# Antibody Fv mutations against an Amycolatopsis DUF397 domain-containing protein

Target, a DUF397 domain-containing protein from Amycolatopsis: MRRTSAPIYSKSGDVIGHLDLTDAHWQGGEDVEDGVEVIEVAFVPHTDGVTYTAVRKTPPDDADDLVITYTPTEWELFAKRASTGYFNPDAVLERRRQRAENDAGPTG

Starting Fv, numbered sequentially along each chain: VH: EVQLVESGGSVVQPGRALRLSCAASGITLEILPDYWVRQAPGKGLEWLGVISYLGWTTYYADSVKGRFTISRDNSKNTLYLQMNSLRIEDTAVYYCAKLLTDEDDDSEYNEVWGQGTTVTVSS VL: QSVLTQPRSVSGSPGQSVTISCTGTSSDVRALRDVSWYQQHPGKAPKFMIYDDSKRASGVPDRFSGSKSGNTASLIISGLQAEDEADYYCSSEVAHIILVFGGGTQLTVL

The two are predicted to dock like this:
Amino acid sequence: MRRTSAPIYSKSGDVIGHLDLTDAHWQGGEDVEDGVEVIEVAFVPHTDGVTYTAVRKTPPDDADDLVITYTPTEWELFAKRASTGYFNPDAVLERRRQRAENDAGPTG
Amino acid sequence: EVQLVESGGSVVQPGRALRLSCAASGITLEILPDYWVRQAPGKGLEWLGVISYLGWTTYYADSVKGRFTISRDNSKNTLYLQMNSLRIEDTAVYYCAKLLTDEDDDSEYNEVWGQGTTVTVSS
Amino acid sequence: QSVLTQPRSVSGSPGQSVTISCTGTSSDVRALRDVSWYQQHPGKAPKFMIYDDSKRASGVPDRFSGSKSGNTASLIISGLQAEDEADYYCSSEVAHIILVFGGGTQLTVL
Repeated sequence: MRRTSAPIYSKSGDVIGHLDLTDAHWQGGEDVEDGVEVIEVAFVPHTDGVTYTAVRKTPPDDADDLVITYTPTEWELFAKRASTGYFNPDAVLERRRQRAENDAGPTG
Repeated sequence: EVQLVESGGSVVQPGRALRLSCAASGITLEILPDYWVRQAPGKGLEWLGVISYLGWTTYYADSVKGRFTISRDNSKNTLYLQMNSLRIEDTAVYYCAKLLTDEDDDSEYNEVWGQGTTVTVSS
Repeated sequence: QSVLTQPRSVSGSPGQSVTISCTGTSSDVRALRDVSWYQQHPGKAPKFMIYDDSKRASGVPDRFSGSKSGNTASLIISGLQAEDEADYYCSSEVAHIILVFGGGTQLTVL
């Protein structure tokens, strides 16, 4: 049985509501072979007027069926960056290398 | 420094349309949504709606839903408000507001407002 | 009924402190989410003063502070100065998406 509720957090980390997942339409698993682990997303309207993004792993771990919620702004930025390769491992390592060089400072 | 300049306000008859612009300058990083807000003469502030940075998400106040449309052109750093079927009650100063975040600390942010543009709807 | 209720006016003397309240309607989930405060002088655009309940925006003097407890947010202005005479609005912000304003409070410095 998958979760039907997930917490929504304030900027300070307090739980300020619970997103009702009962009728959520999960995307991401429909074109994948049986047994392959994937991330699924759903866009779920909430009583505060905002449609949040819910994210889960499918199939769930036996011990943990975690659903994480994101605001529309958080999801939009993530999805755009993902589509442009920002989160590809080689791009991440290159950004970390460049940051380390900048922090080391120029030789005088 | 970030500056916003609204334009396009004028005197129009009820039922007409008007398009407002909000030009931004001094922007270095944008990832947060932008708002339109209005203030009728002698009245308080009224949020009208919001558009996300990439335009994927828009929301509107019930008072303007179906009549007003928010859009943006990021190549021009410009936010738009298309106002259709204007009513006398739409008479107000219209402001744009932009949320800006610190690149290194996304828990810190600022909100910049323009000086407003005046729309008067009268017969 | 307004989602956020503010007193119509408050007053104080120079050098004193005043508190402006912002009370949320218990029946509306948008009330008192992330609270901000704005200062508006006549004929001017609102100025962003306080956000996330209690953080001061850049350039705002320390004598302005915000707090939130229970169903009420407060703007506290200490060491009142003549230039503090203005209208003050609270707002509740839901996920950077929906914004609701209080009705505004006129502060007079006597």

All structures and changes in binding described here are computed predictions, with no measurement to confirm them.

## The heavy chain at target T73 and K11

Trial 1 combines two heavy-chain mutations, P to T at position 33 in CDR-H1 and Y to E at position 109 in CDR-H3. P33 packs against target T73, and Y109 hydrogen bonds to target K11. Predicted binding is stronger, and this design replaces the start as the incumbent, the best design so far. T33 has no stable contact, while E109 forms a salt bridge with K11. The Fv also shifts, bringing heavy Y53 against target E76 and L77 and taking heavy I31 off L77. A carboxylate is a natural partner for lysine, but the gain cannot be assigned to either mutation alone.

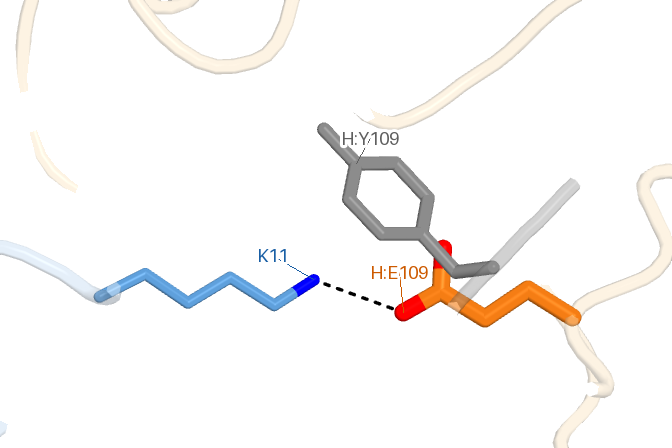
Heavy Y to E at position 109 beside target K11, with the old side chain in gray, the new one in orange and the target in blue. In every panel, a dashed line is a polar contact in that particular model; a bond that most other predictions lack is treated as absent in the text.

## CDR-H2 along the target helix

Trial 2 changes heavy Y to H at position 53 and heavy Y to N at position 59. Y53 lies against E76, L77 and K80 of the target helix, with a hydrogen bond to K80 and another from its backbone to E76. Y59 rests on target V50. The pair weakens predicted binding. H53 retains only the backbone bond, and N59 merely grazes target G49. The smaller, more polar side chains probably cover less nonpolar surface than the tyrosines.

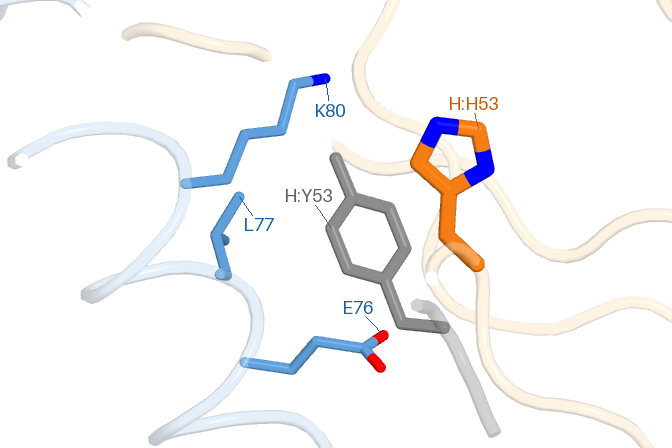
Heavy Y to H at position 53, with target E76, L77 and K80.

Trial 3 pairs heavy Y to W at position 53 with light I to Y at position 97 in CDR-L3. Y53 has the same helix contacts, and I97 only brushes target T73. Predicted binding is much weaker. The complex cannot be modelled reliably, so there are no new contacts to interpret. Both replacements are larger, and either might crowd the helix.

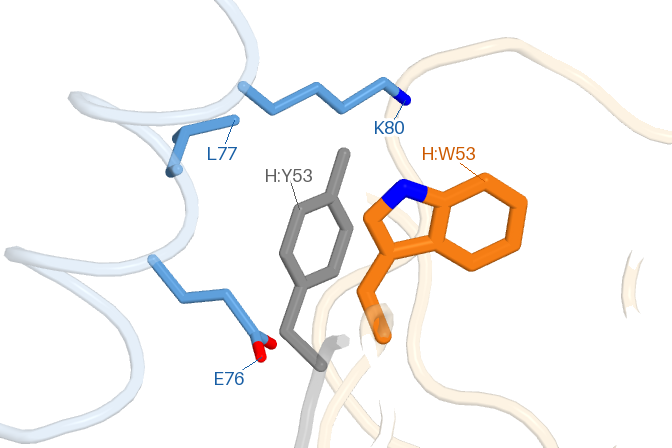
Heavy Y to W at position 53, with target E76, L77 and K80.

In trial 4, the heavy chain takes Y to Q at position 53 and W to Y at position 56. Both original rings lie against target E76, with Y53 also reaching L77 and K80. The result is weaker predicted binding. Y56 preserves the packing on E76, but Q53 makes only marginal contact with it. Heavy T57 gains contacts with target P72 and E76, apparently without making up for the loss of the Y53 ring.

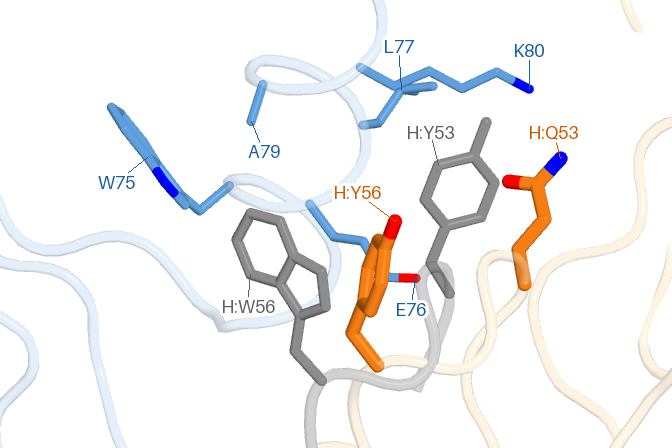
Heavy Y to Q at position 53 and W to Y at position 56, with target W75, E76, L77, A79 and K80.

Trial 5 introduces heavy Y to L at position 53, heavy Y to F at position 59 and light I to A at position 98. The tyrosines contact the target helix and V50, respectively, while I98 skims target D48 and V50. Predicted binding is weaker than the incumbent's. L53 keeps the E76 and L77 contacts but misses K80, F59 moves to G49, and A98 has no lasting contact. Light H96 also loses its contacts with target V50, P72 and T73. Tyrosine may suit heavy position 53 because it offers both a flat ring and a hydroxyl, although every replacement comes with other mutations.

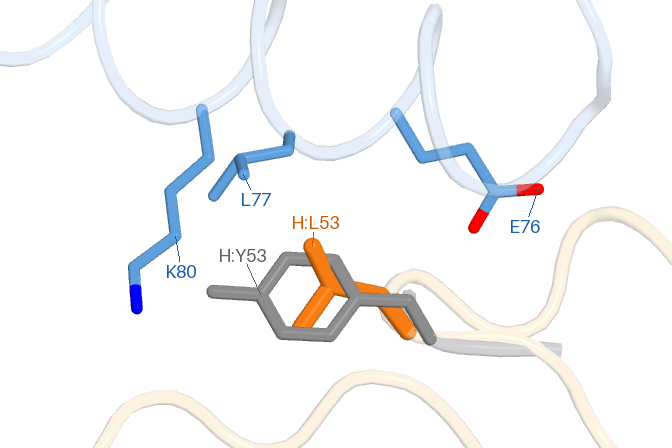
Heavy Y to L at position 53, with target E76, L77 and K80.

## CDR-H3, CDR-L3 and the loops beside them

Trial 6 makes three mutations: heavy D to V at position 106, heavy E to Q at position 108 and light V to I at position 94. None of the original residues contacts the target consistently in the incumbent. Together they give stronger predicted binding, and all three are carried forward. I94 packs against target D48 and V50, V106 grazes target L77, and Q108 stays out of contact. In a shifted pose, light V29 and R33 engage D48 and heavy T57 meets target P72, while heavy Y53 gives up its packing on E76 and L77. Isoleucine's extra carbon may improve the fit at V50, but removing two negative charges from CDR-H3 could also contribute.

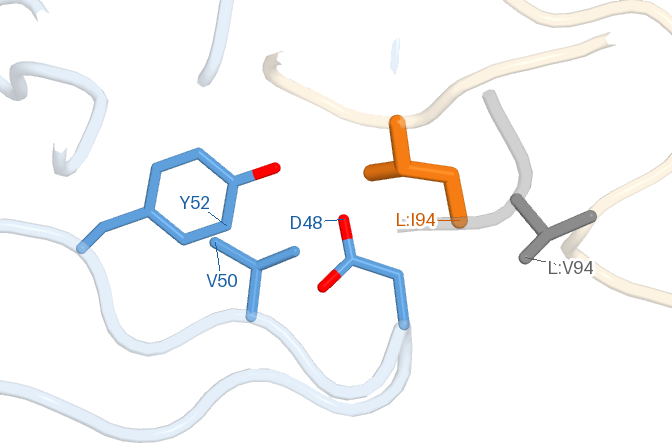
Light V to I at position 94, with target D48, V50 and Y52 and the old binder laid onto the new pose.

Trial 7 changes heavy W to N at position 56 and light D to K at position 52 in CDR-L2. W56 covers target E76 and A79 and bonds to E76 through its backbone, while D52 forms a salt bridge with target K11. Predicted binding is far weaker, and no dependable pose emerges. Asparagine offers little of tryptophan's broad surface, and a lysine would be expected to repel K11. Either could account for the loss.

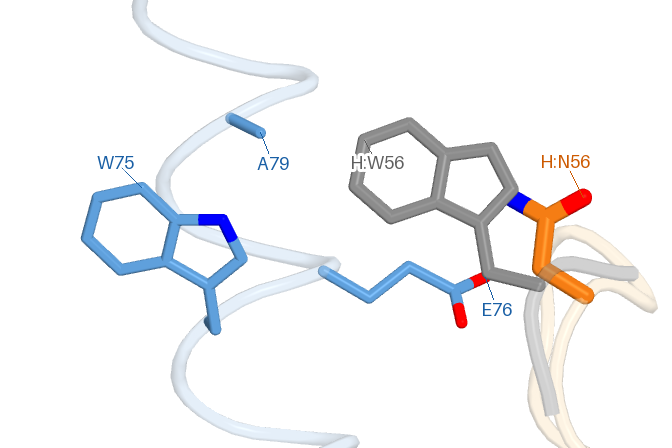
Heavy W to N at position 56, with target W75, E76 and A79.

Trial 8 is a single mutation in CDR-H2, heavy S to K at position 52, where the serine hydrogen bonds to target E76. This alone makes predicted binding much weaker and leaves the Fv without a reliable placement. Although lysine complements glutamate in charge, the site probably has room only for a short hydrogen-bond donor.

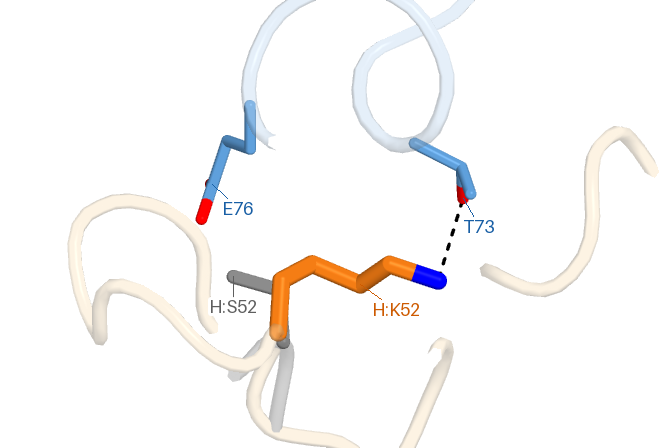
Heavy S to K at position 52, with target T73 and E76.

Trial 9 changes heavy T to I at position 58, a CDR-H2 residue with no persistent target contact. Predicted binding is essentially unchanged, and the incumbent stays. I58 makes no steady contact either, so its added hydrophobic surface presumably has nothing on the target to cover.

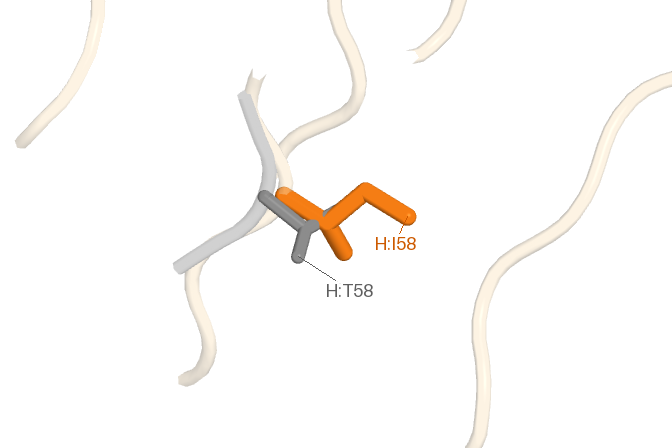
Heavy T to I at position 58, with no target residue near enough to draw.

Trial 10 combines heavy T to S at position 57 with light I to P at position 97. Both original side chains pack against P72 at the start of the target helix. The design has weaker predicted binding. S57 only brushes P72, P97 loses steady contact, and light V29, R33 and I94 come away from target D48. The branched side chains probably enclose the proline ring better, and P97 may also reshape CDR-L3.

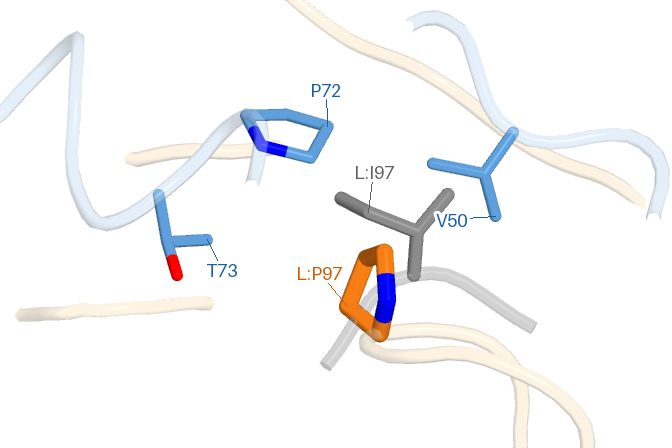
Light I to P at position 97, with target V50, P72 and T73.

## CDR-H1 and the surrounding interface

Trial 11 changes heavy T to H at position 33, where the threonine lightly touches target T73. Predicted binding becomes far weaker. H33 is also only in slight contact with T73. Light H96 loses its hydrogen bond to that residue, while heavy L32 gains packing on it. The larger ring may disturb the loops around T73, but the contacts do not fully explain so large a loss.

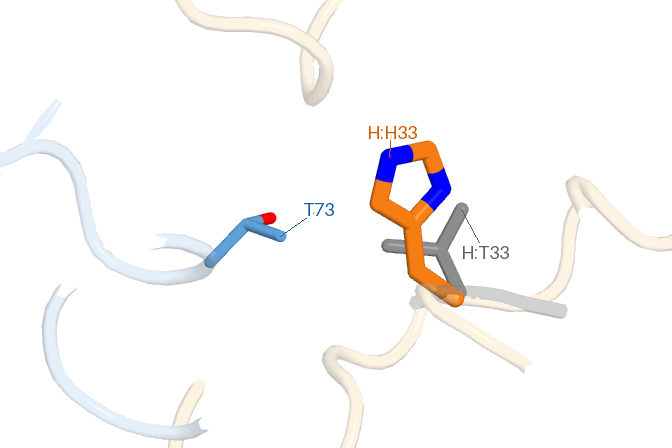
Heavy T to H at position 33, with target T73.

Trial 12 changes heavy L to S at position 29, which has no stable contact with the target. Predicted binding is stronger, and this design becomes the incumbent. S29 also stays off the target, but neighboring heavy E30 gains a salt bridge with target R81, and light D34 gains one with target K11. The effect appears indirect, perhaps because a small polar residue lets CDR-H1 settle differently.

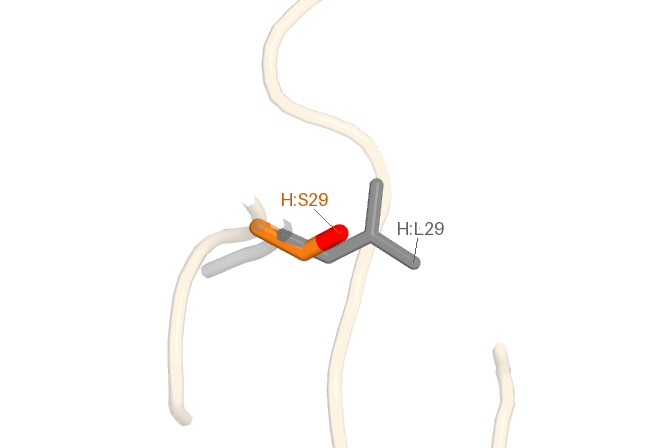
Heavy L to S at position 29, with no target residue near enough to draw.

Trial 13 pairs heavy T to L at position 33 with light I to V at position 94. T33 skims target T73, and I94 lies on target D48 and V50. The combination yields much weaker predicted binding. L33 gains no real packing, V94 keeps D48 but no longer reaches V50, and the salt bridge from light D34 to target K11 disappears. Added bulk at heavy 33 and shorter reach at light 94 are both plausible causes.

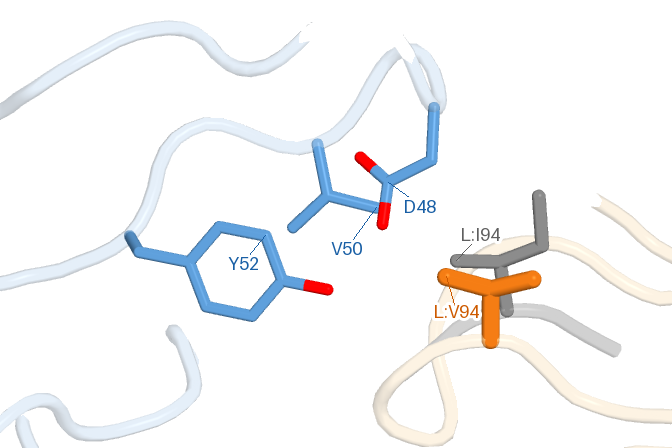
Light I to V at position 94, with target D48, V50 and Y52.

Trial 14 introduces heavy S to H at position 52, heavy E to M at position 103 and light D to L at position 34. S52 hydrogen bonds to target E76, the E103 backbone bonds to target R81, and D34 forms a salt bridge with target K11. Predicted binding is far weaker, with no trustworthy model of the complex. Histidine may overfill position 52, as lysine seems to, and leucine cannot pair with the charge of K11. The separate contributions remain unknown.

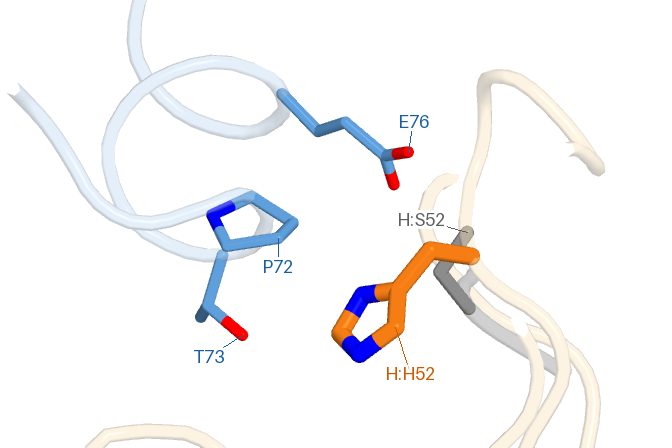
Heavy S to H at position 52, with target P72, T73 and E76.

In trial 15, the heavy chain takes T to H at position 33 and T to I at position 57. These threonines graze target T73 and pack on target P72, respectively. The outcome is much weaker predicted binding. H33 now packs against T73 and hydrogen bonds to it, and I57 maintains the P72 contact. However, light H96 loses its bond to T73, light A95 leaves target V50, and light D34 loses its salt bridge to target K11. Since H33 alone is strongly unfavorable in trial 11, it is the likelier cause, and its new contacts may come at the light chain's expense.

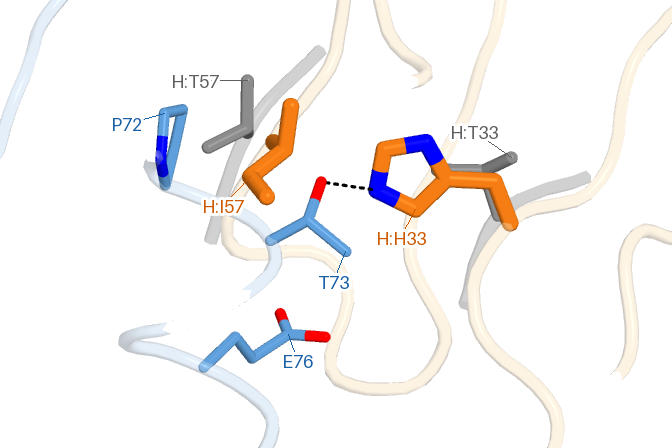
Heavy T to I at position 57 and T to H at position 33, with target P72, T73 and E76.

## The assembled interface

The best design overall comes from trial 12. It carries heavy S29, T33, V106, Q108 and E109 together with light I94. Its predicted binding is much stronger than that of the start, and its interface is modelled with confidence.

Its sequence is: VH: EVQLVESGGSVVQPGRALRLSCAASGITSEILTDYWVRQAPGKGLEWLGVISYLGWTTYYADSVKGRFTISRDNSKNTLYLQMNSLRIEDTAVYYCAKLLTDEDDVSQENEVWGQGTTVTVSS VL: QSVLTQPRSVSGSPGQSVTISCTGTSSDVRALRDVSWYQQHPGKAPKFMIYDDSKRASGVPDRFSGSKSGNTASLIISGLQAEDEADYYCSSEIAHIILVFGGGTQLTVL

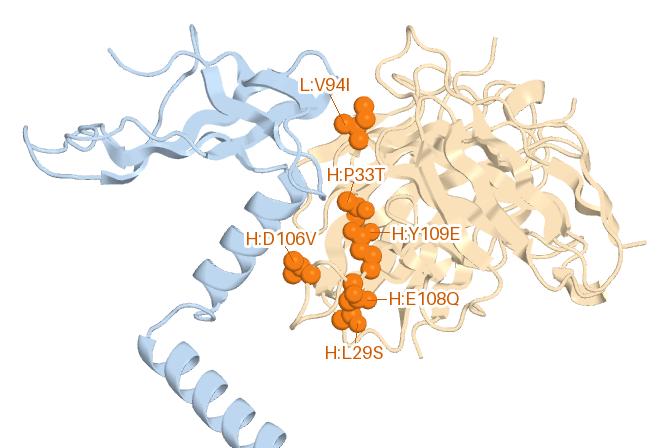
The whole final complex, with the target in pale blue, the binder in pale orange and the side chains that differ from the start as orange spheres.

Along the target helix, the predictions favor a small donor at heavy 52 for E76, supported by backbone hydrogen bonds from heavy Y53, L54 and W56. The rings of heavy Y53 and W56 cover target K80 and A79, and acidic heavy E30 pairs with K80 and R81. Target P72 appears to suit the branched side chains of heavy T57 and light I97.

Away from the helix, the predictions favor carboxylates around target K11, supplied by heavy E109 and light D34 and D52, with light H96 hydrogen bonding to both K11 and T73. Target D48 pairs with basic light R33, while V50 takes nonpolar packing from light I94, A95 and I98. Just outside the contact surface, serine is preferred to leucine at heavy 29.

The clearest things to avoid, on these predictions, are lysine at heavy 52 and histidine at heavy 33, which suggests keeping both positions compact. Combined mutations also argue, less decisively, against replacing heavy Y53, trimming the side chains around target P72 and V50, or removing the negative charge near K11.